A tryptophan on a helix of the riboflavin biosynthesis protein RibD, from Chloroflexota, marks the site considered here. Around it lie other helices and an exposed strand, which a 68-residue minibinder meets with a helix and a sheet of its own.

Target sequence: MPSPPMQRALALAGQAGHVSPNPAVGCVIVKDGQVVGEGYYAGPGSPHAEVAALSKAGATARGATVYVTLEPCRHDVSSSTGQPRLSCSRALIDTGVGRVVCSMIDPDPRTSGQGKAALEAEGIEVEVGDGAEEASKLMEAYLKHRRTGLPFVIVKYAASLDGRIAAASGDSRWVSGPETLHWAHANRPLLDAIMVGASTVVIDDPQLTARPDGVLSEHQPLRVVVDSTGRISAEASVLKGDSKTLIATTHRSAAEWRRQIEASGAQVLVMPPADDGRVPLRRLLEELGRRGVLSLLVEGGGVLHGSFFDQRLVDKVTAVIAPMIVGAGAMAVDGAGAQRMAGAVHLRDITIGRLGDDILVTGYPVWPAGG

Starting binder: MIIDRFMLRIVFEAQRSGNPSLKITLDKDGNKIYRFIRTAKSGTQYDVRVKKNKDTGDIFLFFLRKRR

Modelled complex:
């Protein structure tokens, strides 16, 4: 269990909106048993959490203990200007803090361990590990991207109790209730990208915008559509508005169609088809990672979800289960699947929520051996 | 347990702002239960309940329901 000051730092880190490519970091400064400063990283153009906390504490930070959810940086560059700026380790040193407790070392290979070393070289005690598990989950997209270059992939669906996302007729309205929609839109501004397959665009014509409380958020995720053969209309709602859209397709799509999509203002990425004739998903994820996508929400349909599971590309599952039986129709996950129950993908670290009458289940896939 | 960013934010906001509807109670196992009414920017109100594990502090169960 994290110490009380670290619990508070973690809660502050959770207040951040969209922070990519940086991690969500919180900081609490304690002197003589009292919180004298606190802050979190609010996003590009804002001070780091440590600097925000130091600003609140002022001179009382001298000799204090600093609780921070990630190793203070050794070097820093303004994301808005590209120019060097005062690093967090330097700010802590200049202030004369007595001790730093961080939840974990920054895994970024450019900086890992350097902040800790800089502080220790100035006689500041550094302790690592307080709240490490909680910090790792809060920063899971940042950590995966820094370690692998790939986005953290979240598969999300809303299905009936019997696992259907649409009736046999194709009718999909309405599987989930208003609380689920409220929850979903509140979380969308935190994401770097949202992905759907071409069938979802054709059937549902979604906007894929982030509209918490009905209002467009300042940050809008990149809208990614997987359309291997060029099925979506150039008039699709996902191609409209100020939000950016990327259409991933293959050489199987018509060149005329690709020109029409580009004329709408969307970017088209053309890839050689995989053996099954579809967009090669791992190669697409590599490209999204190179573009700075840390978090990716995949919102279906069932075939796209199936492909992600079949290829072991899923980091986290968020399943909304509505209290209804549809009886037939499109499956929430429709891939090659397991041949035997031993090949089924299990979920670990389960969280359960109620969203009105809907049940939210969140967990992390555990891939079976021999895949 | 996985931390839901939305639930984490709205519990913190309720505590920090001194939301007058906020009540904190204990269940039979000693876990903290946070209950409050949240008013979204749209004016829509929601009943919120969040349960935190007494040993870990993790949110392991939550409830959100739109008020009429």

The structures and binding outcomes that follow are all computer predictions, with nothing measured at the bench.

The tryptophan is W183. In the starting design, which serves as the first lead, the binder's first helix offers it a hydrogen bond from D4 and an aromatic ring from F6. The binder's fourth strand, meanwhile, pairs with the target's backbone around R354.

Should Y46->K be adopted, the target is predicted to be held far more weakly. Y46, on the binder's third strand, rests against target E179 and H182, and the lysine variant has no reliable bound structure. Although lysine could in principle pair with the glutamate, the broad face of a ring seems to matter more.

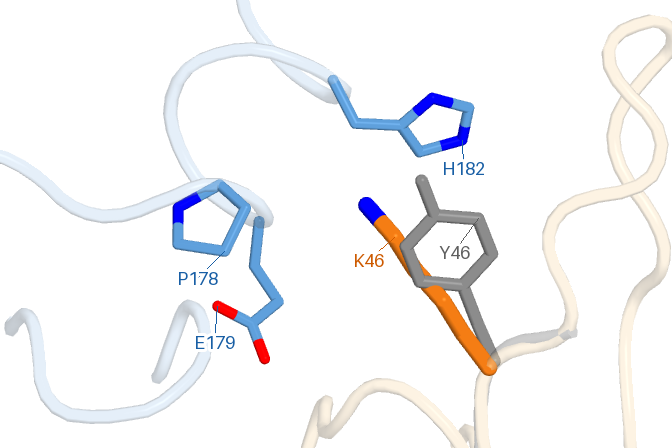
Y46->K beside target P178, E179 and H182, with the old side chain gray, the new one orange and target residues blue. Throughout, dashed lines are the polar contacts of just the one model drawn; the description keeps to bonds found in a majority of the models.

What D4->H does is sharply reduce predicted binding. The binder's aspartate hydrogen-bonds to target W183, whereas with histidine the complex cannot be modelled with confidence. The added bulk or the lost negative charge may be responsible.

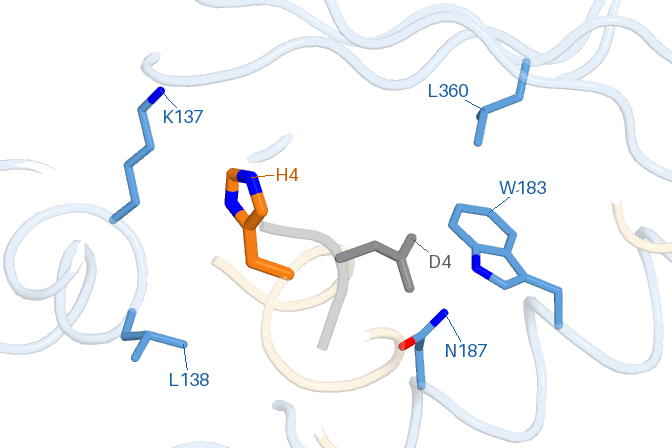
D4->H with target W183, N187 and L360 among its surroundings.

Consider D4->E, which is expected to improve binding. The side chain gives up the hydrogen bond to target W183 and forms a salt bridge with target K316. Glutamate keeps the charge and adds one methylene, probably the reach needed to meet the lysine. This variant becomes the current lead.

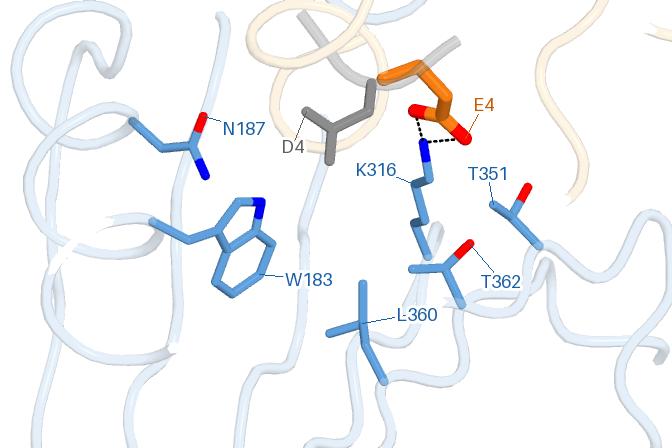
D4->E near target W183, N187 and K316.

The Y46->K + L64->F variant is built from the current lead, and it is predicted to be much the weaker binder. In the lead, binder Y46 lies against target H182 and binder L64 against target L355; the variant cannot be placed reliably. Since the lysine alone was already very damaging, the phenylalanine cannot be judged from this pair.

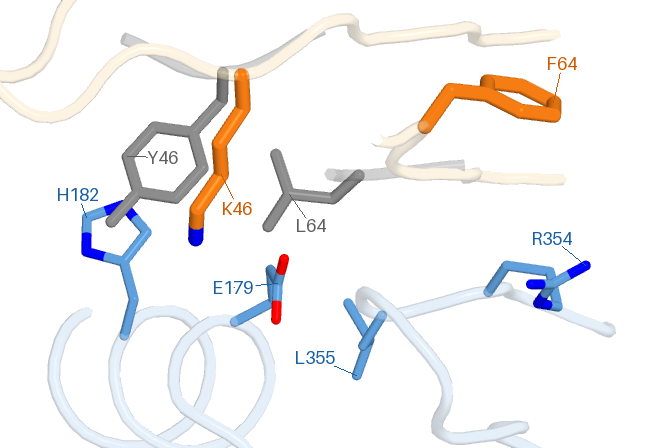
Y46->K + L64->F with target E179, H182, R354 and L355.

L64->K appears highly detrimental to predicted binding. On the binder's fourth strand, L64 makes backbone hydrogen bonds with target R354 and G356 while its side chain meets L355. Lysine only leans on G356, and the binder shifts, rearranging contacts along the strand. The leucine's nonpolar packing may be what keeps the paired backbones aligned.

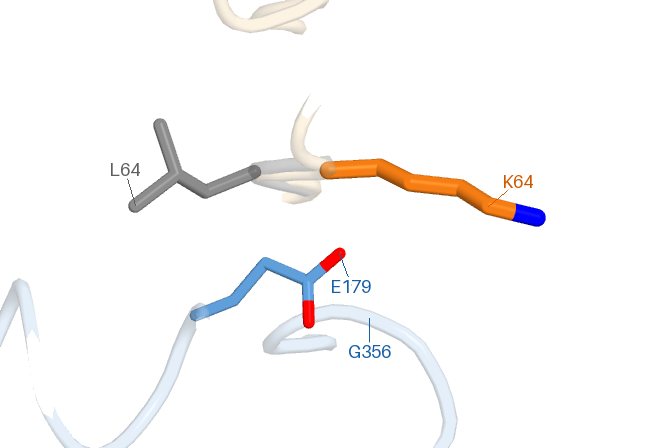
L64->K beside target E179 and G356.

Should K41->P be adopted, the target is expected to be held about equally tightly. K41, in a binder loop, touches target D213 and hydrogen-bonds to it through the backbone. Proline, which has no amide hydrogen, only grazes D213, so that bond seems dispensable. The lead keeps its lysine.

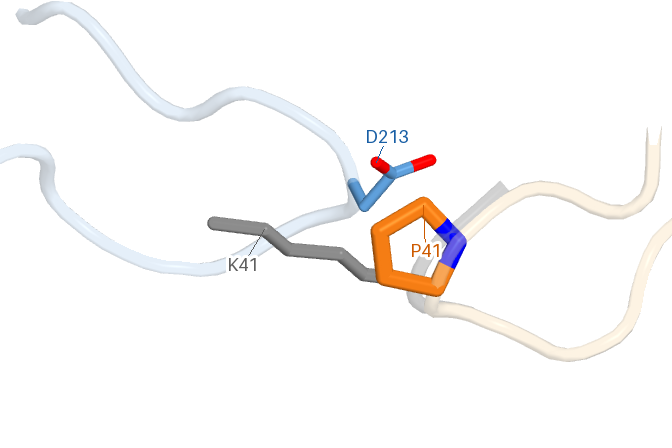
K41->P next to target D213.

What L61->E does is greatly boost computed binding. The leucine, on the binder's fourth strand, rests on target I352, while glutamate scarcely reaches T351 or I352. Elsewhere, binder R5, L64 and K66 gain contacts with target L138, E179 and P178, respectively. The local contacts do not explain so large a gain, which may reflect better seating overall. This variant is now the current lead.

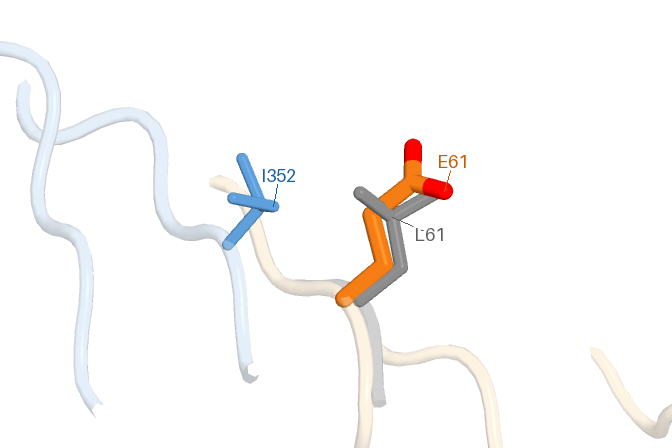
L61->E beside target I352.

Consider D55->M + R65->T, which is predicted to worsen binding. Binder loop position 55 keeps its backbone hydrogen bond to the target's M1, and strand position 65 only brushes target E179 and G356 with either side chain. These contacts reveal neither the cause of the loss nor which mutation is responsible.

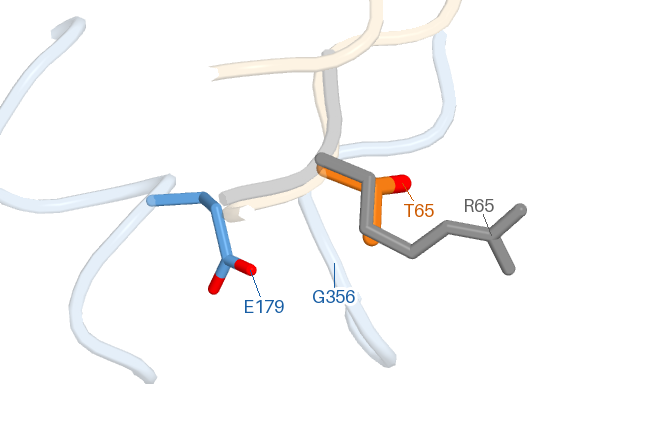
R65->T with target E179 and G356.

The F6->K variant, made from the current lead, is modelled as by far the weaker binder. F6 on the binder's helix covers target H182, W183 and A186, and with lysine no dependable binding arrangement emerges. A flexible, charged side chain is presumably a poor substitute on this largely nonpolar patch.

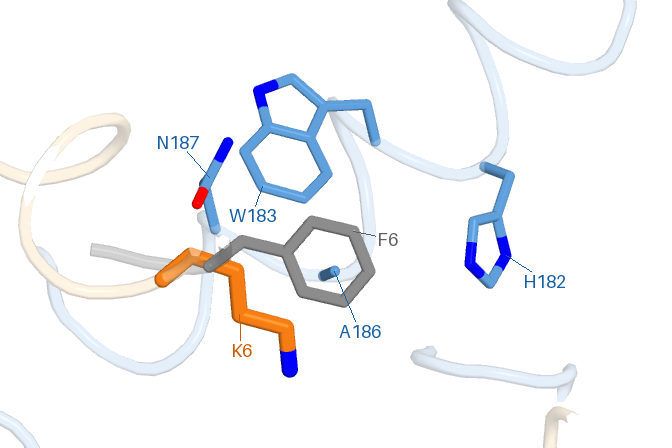
F6->K among target H182, W183, A186 and N187.

R16->F + K54->F appears strongly detrimental to modelled binding. On the binder's helix, position 16 exchanges a salt bridge with target E38 for packing against target R8. Loop position 54 goes from skimming the target's M1 to resting on it. Some contacts form elsewhere, but binder I3 loses its backbone hydrogen bonds to target W183 and N187. The lost polar contacts may account for the drop, though neither mutation can be singled out.

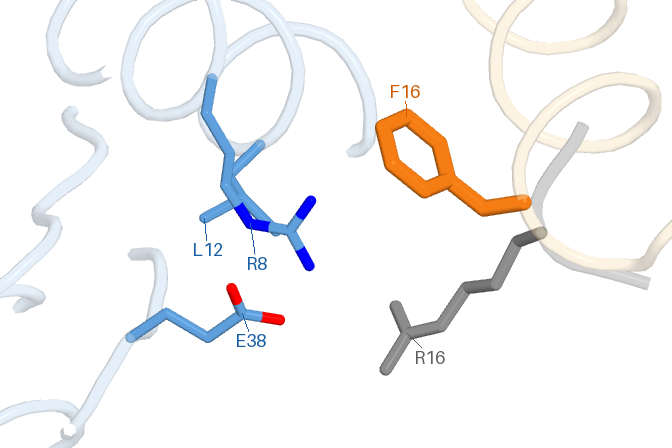
R16->F with target R8, L12 and E38.

Should I2->E be adopted, the predicted hold on the target will weaken. I2, at the start of the binder's helix, nestles against target L190 and L191. Glutamate instead meets target I154 and hydrogen-bonds to N187 and T318, while binder I3 loses its contact with I154 and its bond to W183. The new hydrogen bonds apparently do not repay the disturbed nonpolar packing.

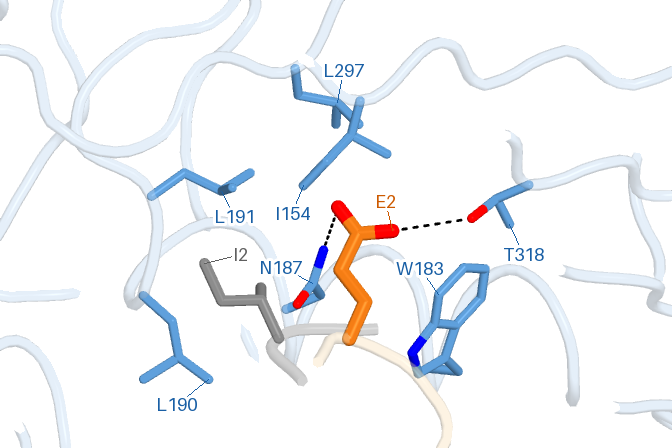
I2->E amid target I154, N187, L190, L191 and T318.

What R16->E + D58->L does is raise predicted affinity. Binder position 16 switches its salt bridge from target E38 to target R8. In a binder loop, D58 pairs with target K137 but sits close to the like charge of E133; leucine removes that repulsion and lies along E133, E134 and K137, whose side chains have nonpolar stems. Either mutation could supply the gain, and both pass into the current lead.

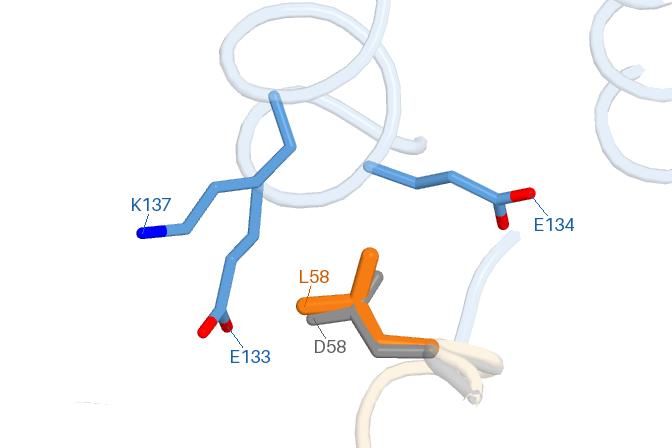
D58->L beside target E133, E134 and K137.

Consider R9->K, which is expected to leave binding much as it is. Arginine on the binder's helix hydrogen-bonds to the backbone of target Q15 and A16, whereas lysine simply rests against Q15. Those bonds seem to add little, at least when a long, positive side chain remains. The lead retains R9.

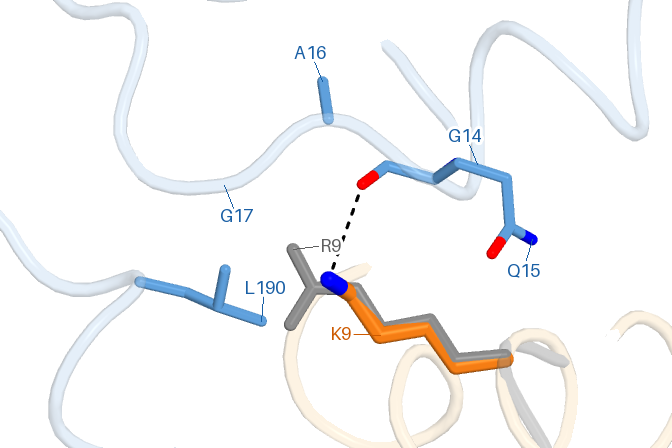
R9->K near target G14, Q15, A16 and G17.

The K41->P variant is built again, this time from the updated lead, and is predicted to be neither stronger nor weaker. Here the binder's lysine hardly reaches target D213, while proline sits against it. The result again suggests that this loop contact counts for little, and the mutation is set aside.

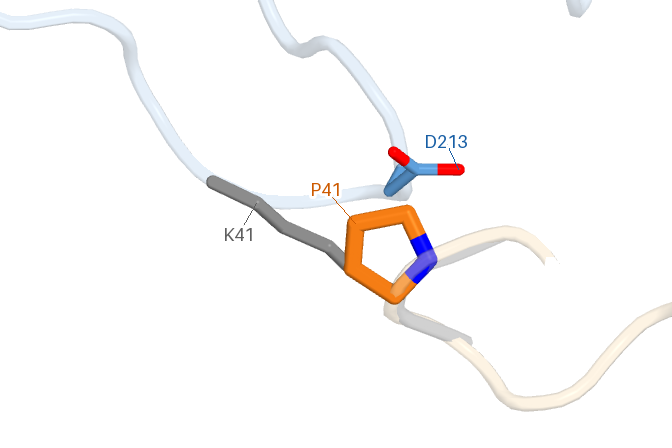
K41->P and the neighbouring target residue D213.

L58->V appears inconsequential for computed binding. The shorter valine keeps the binder loop against target E133 and E134 but no longer reaches K137. A smaller nonpolar side chain therefore seems sufficient, although leucine stays in the lead.

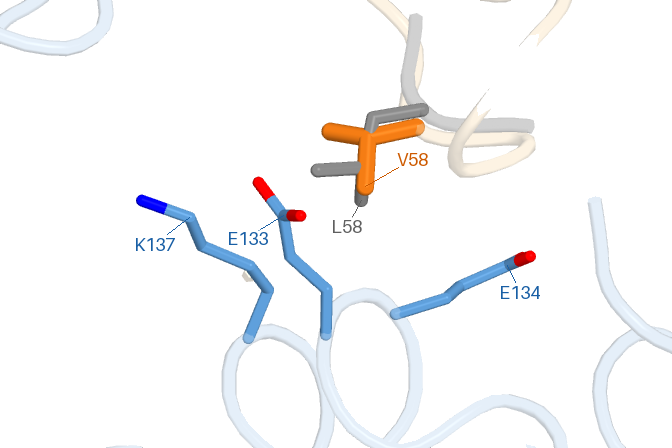
L58->V with target E133, E134 and K137.

Should T56->F be adopted, the target is expected to be held far more weakly. T56, in the same binder loop, rests on target E133, whereas phenylalanine makes only a glancing contact with target I350. The binder shifts, and its M1 leaves target K137, L138 and E140 for N187 and L190. The ring may be too large to fit where threonine sits.

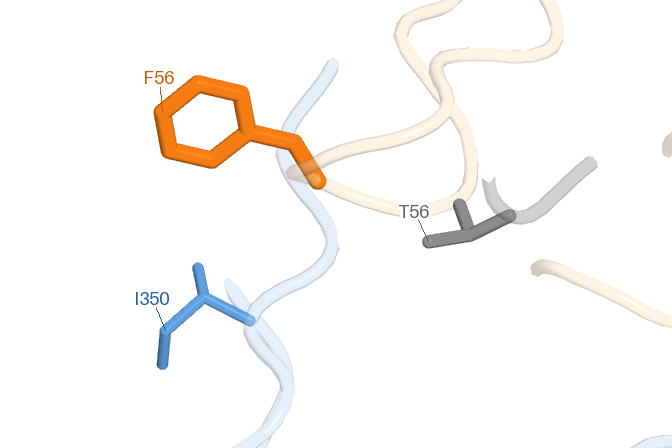
T56->F shown with target I350.

What I3->Y does, essentially, is leave predicted binding as it was. I3 on the binder's helix contacts target I154 and W183. Tyrosine also reaches target K156, N187, L297 and T318, keeping the backbone hydrogen bond to W183 but losing the one to N187. The wider packing and the lost bond may offset each other, and I3 is retained.

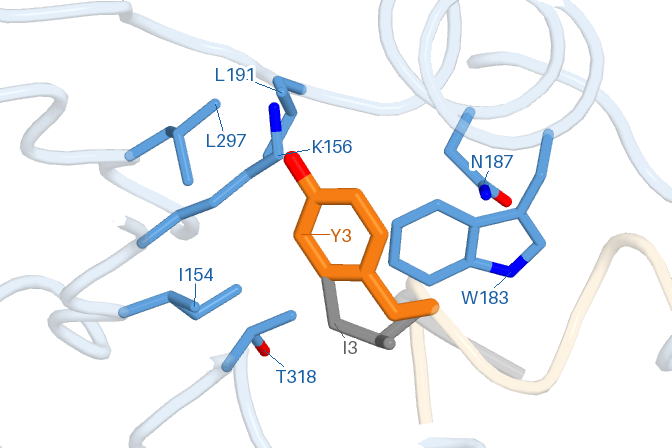
I3->Y among target I154, K156, W183, N187, L297 and T318.

The best design of the series carries D4->E + R16->E + D58->L + L61->E, and it is predicted to bind far better than the start, through a confidently modelled interface.

Final binder: MIIERFMLRIVFEAQESGNPSLKITLDKDGNKIYRFIRTAKSGTQYDVRVKKNKDTGLIFEFFLRKRR

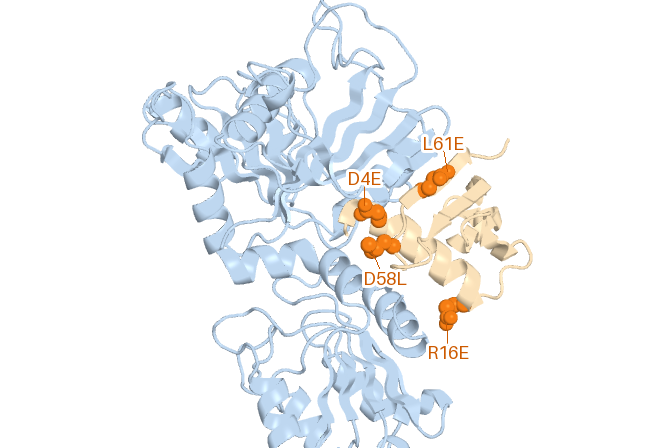
The final complex, with the target pale blue, the binder pale orange and side chains that differ from the start as orange spheres.

Against this target, the predictions favor aromatic side chains at binder positions 6 and 46, covering the target helix that bears H182 and W183. They also favor nonpolar residues at binder position 2, against target L190 and L191, and at position 64, where the binder's strand pairs with the target's beside L355. Charged replacements at these four positions are best avoided. At binder position 4, a glutamate that reaches target K316 is preferred to aspartate, and strongly to histidine.

Around this core, the predictions prefer glutamate to leucine at binder position 61, despite its scant contact. They reward E16 facing target R8 in combination with leucine or valine at binder position 58, and disfavor a bulky ring at position 56. Binder positions 3, 9 and 41 tolerate the replacements tried, so a contact gained or lost there need not change predicted binding.